# Side-chain swaps in a minibinder against a mycobacterial TOBE domain protein

A tryptophan on a β-strand was the most distinctive residue of the site studied on this target, a TOBE domain protein from Mycobacterium. A 65-residue helical minibinder was modelled against it. All structures and outcomes were computed rather than measured, and experiments might show otherwise.

Target sequence: MAGFIGSPAMNLFTLPLVDSAVSLGDWPVAVPREIAGAAGEVVVGVRPEHFEVGGLGVEMEVDVVEELGADAYLYGRITGSGKVIDAPIVARADGRNPPARGSRVRLHPEPGHVHFFGVDGRRLC

Starting binder: SHHEAYFRREMKKAEAWVLANKKKEPAKAARVYDKVRDLRKALDRGASDAEGERILKEILSIINQ

Modelled complex:
Amino acid sequence: MAGFIGSPAMNLFTLPLVDSAVSLGDWPVAVPREIAGAAGEVVVGVRPEHFEVGGLGVEMEVDVVEELGADAYLYGRITGSGKVIDAPIVARADGRNPPARGSRVRLHPEPGHVHFFGVDGRRLC
Amino acid sequence: SHHEAYFRREMKKAEAWVLANKKKEPAKAARVYDKVRDLRKALDRGASDAEGERILKEILSIINQ
Repeated sequence: MAGFIGSPAMNLFTLPLVDSAVSLGDWPVAVPREIAGAAGEVVVGVRPEHFEVGGLGVEMEVDVVEELGADAYLYGRITGSGKVIDAPIVARADGRNPPARGSRVRLHPEPGHVHFFGVDGRRLC
Repeated sequence: SHHEAYFRREMKKAEAWVLANKKKEPAKAARVYDKVRDLRKALDRGASDAEGERILKEILSIINQ
């Protein structure tokens, strides 16, 4: 498969854990109870292909669109947070009609495809 | 169909609830929206009314916990 060698790396976000959830921008992500009892911060990982584009979710401003045929990769920054930290984010979209550069999209992490790590790499709980 | 339209209206109500409550009850709101997405996907693939009703009941159960 010429021209396609792997996908972009997993998105990683270090976020404060509050009330069994983290906030990715202005969007809540539930943290499993087994993890939620021990840490002040948690690292949340989501692969680009495990964001669903559309509906409700994390708001992203699209800076670059990389078209790879059936897929496109959106590179941009999380927006719309009251504690706005321009955090890089990468998401896979349908390549046939991808969002345009400069547009804003909503991303929802797919259930079962959200990963949690300690800030020092130690397993939580 | 009339039943599909009903389920999609209930989805919109659940989405509105998520937006209104995500700051107050963030873990609950996240779980509710995960199930809203399950309902949407089921409707998109033509799931039965029984399956739609089951998922909607799960959504309402989480909201009322």

At the start, the binder's first helix lay against target W27, P28 and L56. Its second helix ran from target S20 and A21, across the strand bearing P28, to E52, H108 and P111. Each trial made one or more swaps in the working design, the best sequence up to that point.

Trial 1. P26I+R37K gave a large loss in predicted affinity. Binder P26, early in the second helix, had touched target A21, while R37 had met H108 and formed a salt bridge with E52. The variant could not be placed reliably on the target. Lysine kept the charge with less reach and isoleucine removed proline's backbone restraint, but their effects were not separated.

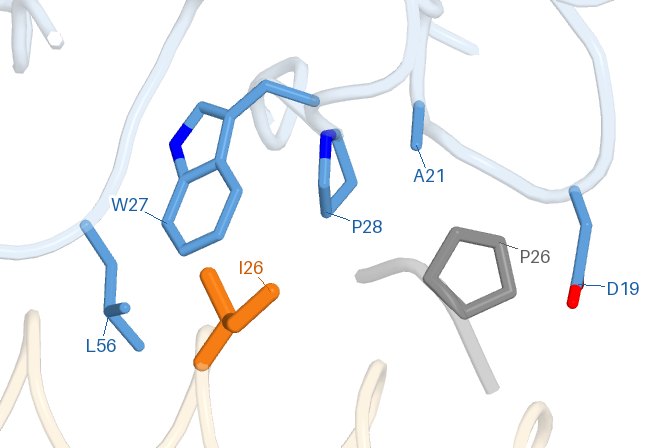
P26I overlaid on the earlier pose near target A21, W27 and P28, with the old side chain gray, the new one orange and target residues blue. Here and below, any dashes link polar atoms that lie close in one sampled model; the text counts only contacts that most of the models share.

Trial 2. The R37F mutant was predicted to bind more avidly than the working design. Phenylalanine gave up the salt bridge but stayed against target E52 and H108, and additionally reached E110 and P111. A flat ring probably suited the histidine and proline surfaces better than a flexible charged chain. The swap was carried forward.

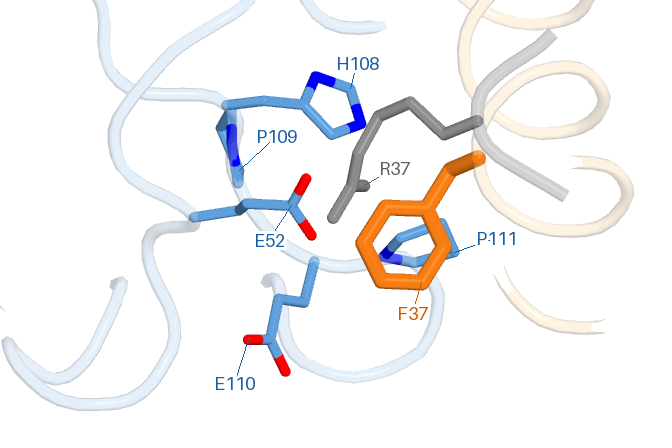
R37F beside target E52, H108, E110 and P111.

Trial 3. Upon Y33G+D38L, the complex was predicted to form more readily. Binder Y33 had rested against target W27, L56 and H108 and hydrogen-bonded to the L56 backbone, whereas glycine only grazed H108. Leucine at 38 settled against target P111, which aspartate had hardly reached, and binder K22 lost contact with W27. Relief of crowding, the new nonpolar contact or both may have accounted for the gain. Both swaps were kept.

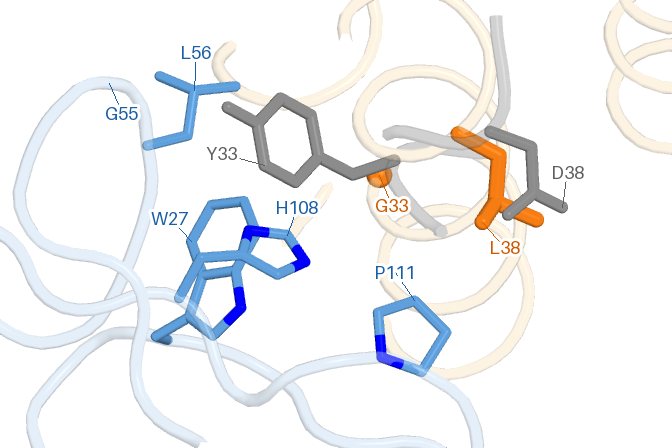
Y33G+D38L with target W27, L56, H108 and P111.

Trial 4. Modelled binding of the L19A+D34G variant showed a large loss relative to the working design. Binder L19 had touched target L56, and D34 had hydrogen-bonded to H108 and lain against P111. No dependable pose emerged. Both swaps trimmed contacting side chains, and a glycine directly after G33 may also have loosened the helix.

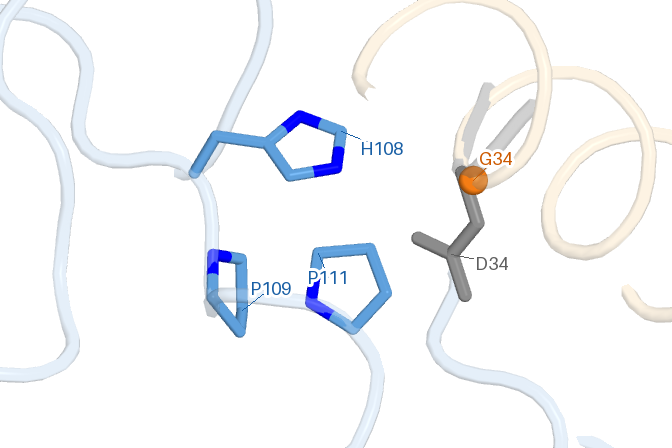
D34G overlaid on the earlier pose near target H108, P109 and P111.

Trial 5. Against the working design, K22V+P26W+G33Q was predicted to bind far more weakly. Binder K22 had engaged target D26 through a salt bridge and a backbone hydrogen bond, neither of which a valine side chain can supply. The other swaps added bulk near target A21 and H108. The variant's placement was uncertain, and no single cause could be assigned.

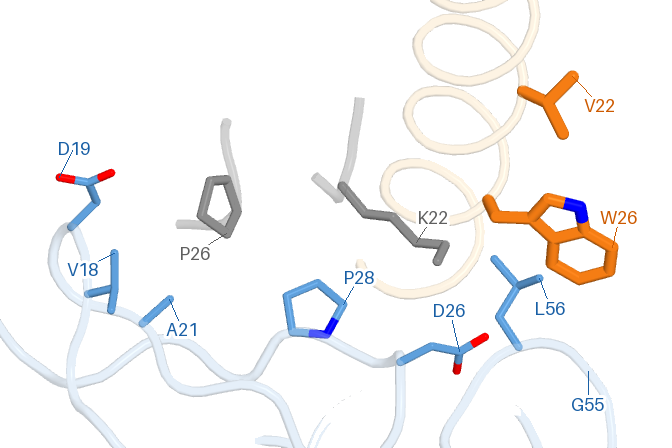
P26W and K22V overlaid on the earlier pose near target A21, D26 and P28.

Trial 6. H2N+H3N+R40M gave a gain in predicted affinity. Binder positions 2 and 3 made no stable target contact before or after. At 40, a salt bridge to target E52 gave way to methionine lying against L56. Binder E15 and L19 gained contact with target W27, and V18 with P28, while the L19–L56, P26–A21 and D34–H108 binder–target contacts disappeared. Nonpolar cover of L56 was a plausible cause, though M40 was not tested alone. All three swaps entered the working design.

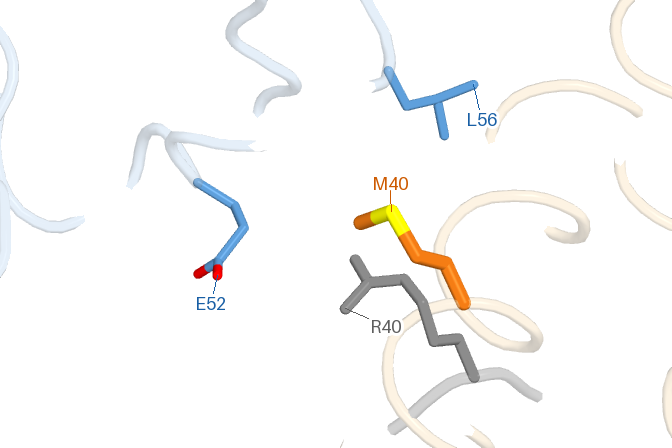
R40M beside target E52 and L56.

Trial 7. The V18I+A30T mutant was expected to bind far less avidly. Binder V18 had fitted against target W27 and P28, and binder A30 against the target strand from P28 to A30. No convincing complex was obtained. Both swaps enlarged closely placed side chains, suggesting little spare room at one or both positions.

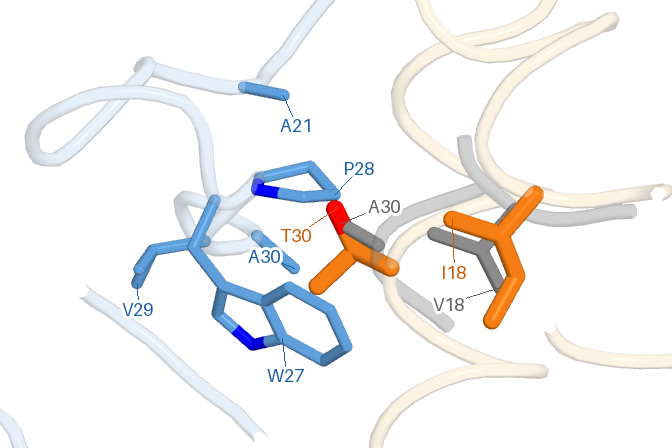
A30T and V18I with target W27, P28, V29 and A30.

Trial 8. Upon E15V+V18M, the complex was predicted to form much less readily. Binder E15 had spanned target W27 and L56, with V18 nearby on W27 and P28. The variant found no well-defined position. Valine may have been too short to replace glutamate's stem, or methionine too long for position 18.

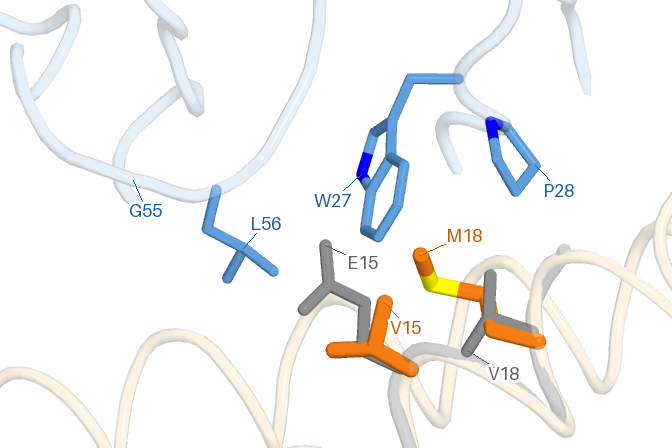
E15V+V18M overlaid on the earlier pose near target W27, P28 and L56.

Trial 9. Computed binding of the A27L variant was roughly at parity with the working design. Leucine kept alanine's contact with target S20 and added target A30. Binder V18 and L19 gained contact with target L56, and K22 formed a salt bridge with D26, but the first-helix contacts gained in trial 6 were lost. These changes apparently offset one another, and the swap was not kept.

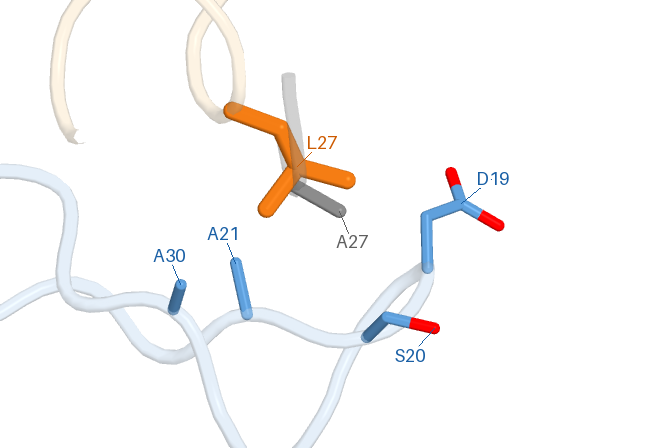
A27L near target S20, A21 and A30.

Trial 10. Compared with the working design, K22E was predicted to bind much more weakly. Lysine had hydrogen-bonded to the backbone of target D26 and lain against P28, whereas the variant had no reliable pose. Glutamate probably cost that bond and brought a negative charge close to the target's aspartate.

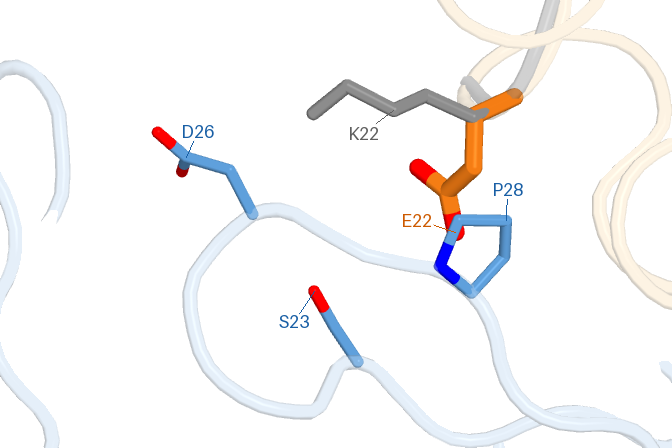
K22E overlaid on the earlier pose near target S23, D26 and P28.

Trial 11. F37Y left predicted affinity about level. Tyrosine preserved the contacts with target E52, H108, E110 and P111, though not the one phenylalanine by then made with L56. The ring appeared to be the useful feature, with no evident benefit from a hydroxyl. F37 stayed.

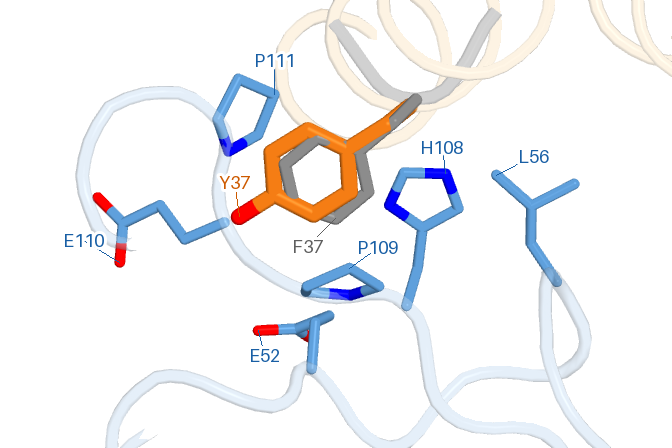
F37Y among target E52, L56, H108, E110 and P111.

Trial 12. The A27R+A29E mutant was expected to bind much less avidly. Binder A27 had touched target S20 and A29 had brushed P28, but neither replacement held a stable contact. The binder shifted, and its K22 left target P28. Long charged side chains may have fitted poorly at this close approach, although position 27 had accepted leucine.

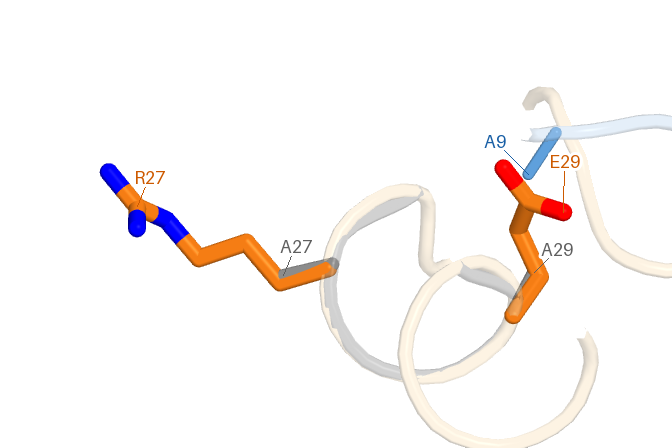
A27R+A29E near target A9, with the old binder overlaid on the new pose.

Trial 13. Upon E15H+D34K, the modelled complex formed far less readily. Binder E15 had contacted target W27 and L56, and D34 had contacted P111. The variant could not be positioned with confidence. Both acids were removed together, so the ring at 15 and the reversed charge at 34 each remained a possible cause.

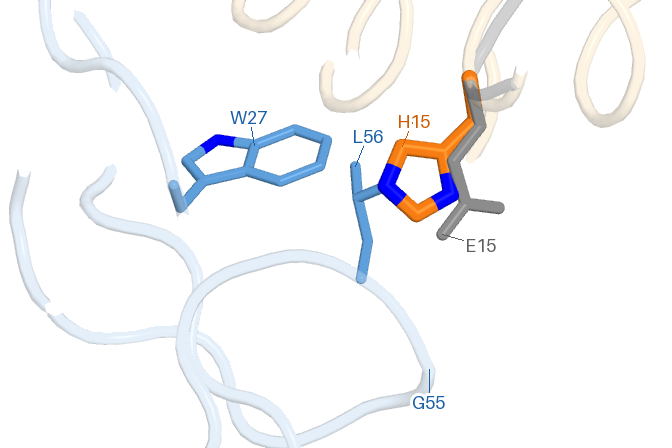
E15H overlaid on the earlier pose near target W27, G55 and L56.

Trial 14. For E15D+F37Q, predicted binding fell far below that of the working design. Aspartate shortened the side chain reaching target W27 and L56, and glutamine removed the ring that had covered the patch around H108 and P111. No trustworthy pose resulted. The loss was consistent with an aromatic preference at 37, but did not isolate it.

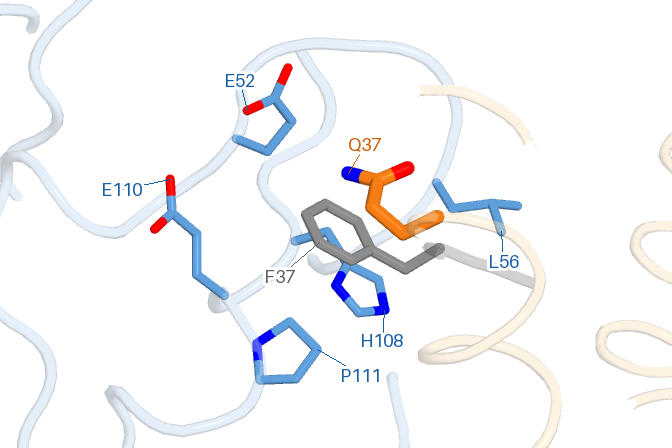
F37Q with target E52, L56, H108, E110 and P111.

Trial 15. Set against the working design, G33I was predicted to bind far more weakly. Isoleucine pressed against target W27, L56 and H108, which glycine had only skimmed, and binder D34 regained its hydrogen bond to H108. The added contacts did not explain the loss. Together with trial 3, it suggested that bulk here hindered close seating of the helix.

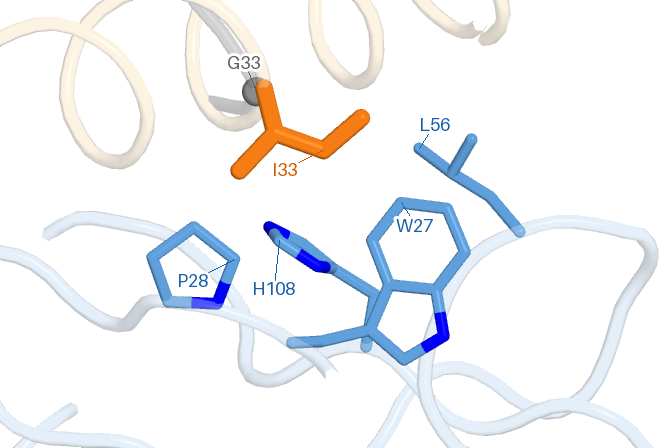
G33I among target W27, P28, L56 and H108.

Trial 16. E15M+P26N+M40L gave a large loss in predicted affinity. Binder E15 had touched target W27 and L56, P26 had by then met D19, and M40 had covered L56. The variant's pose was unresolved. Loss of the acid, proline's rigidity or methionine's reach could each have contributed.

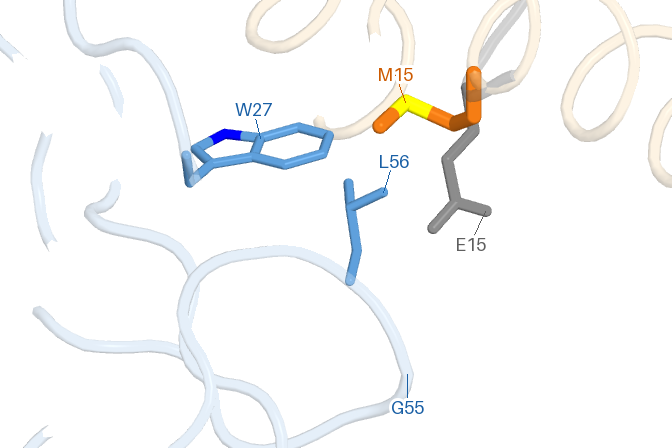
E15M overlaid on the earlier pose near target W27, G55 and L56.

Trial 17. The V36H mutant was predicted to bind less avidly. Histidine touched target L56 as valine had. The binder's P26 regained target A21 and its D34 bonded to H108, but the first-helix contacts with W27 and P28 gained in trial 6 were lost. A larger, more polar ring probably matched the leucine less well, and V36 stayed.

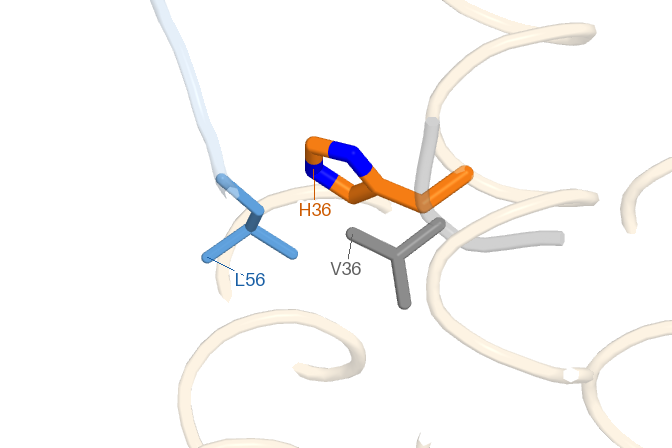
V36H beside target L56.

The best design overall came from trial 6 and carried H2N+H3N+Y33G+R37F+D38L+R40M. It was predicted to bind far better than the starting binder, with a confidently modelled interface in which binder K41 formed a salt bridge to target E52.

Final binder: SNNEAYFRREMKKAEAWVLANKKKEPAKAARVGDKVFLLMKALDRGASDAEGERILKEILSIINQ

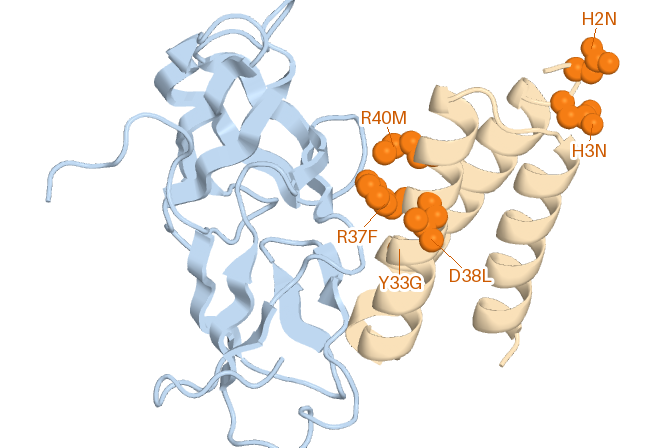
The final complex, with the target pale blue, the binder pale orange and side chains that differ from the start as orange spheres.

The predictions favored an aromatic ring at binder position 37, over target H108, E110 and P111, and nonpolar cover of target L56 by binder V36 and, less certainly, M40. They also favored lysine at 22 beside target D26, and glycine at 33. Binder E15, V18 and L19 carried the contact with target W27, A30 lay close against the adjoining strand, and D34 met P111. Leaving these five and P26 unchanged looked safest, although they were altered only in combinations. The clearest things to avoid were an acid at 22, branched bulk at 33 and a polar ring at 36, with weaker evidence against long charged side chains at 27 and 29.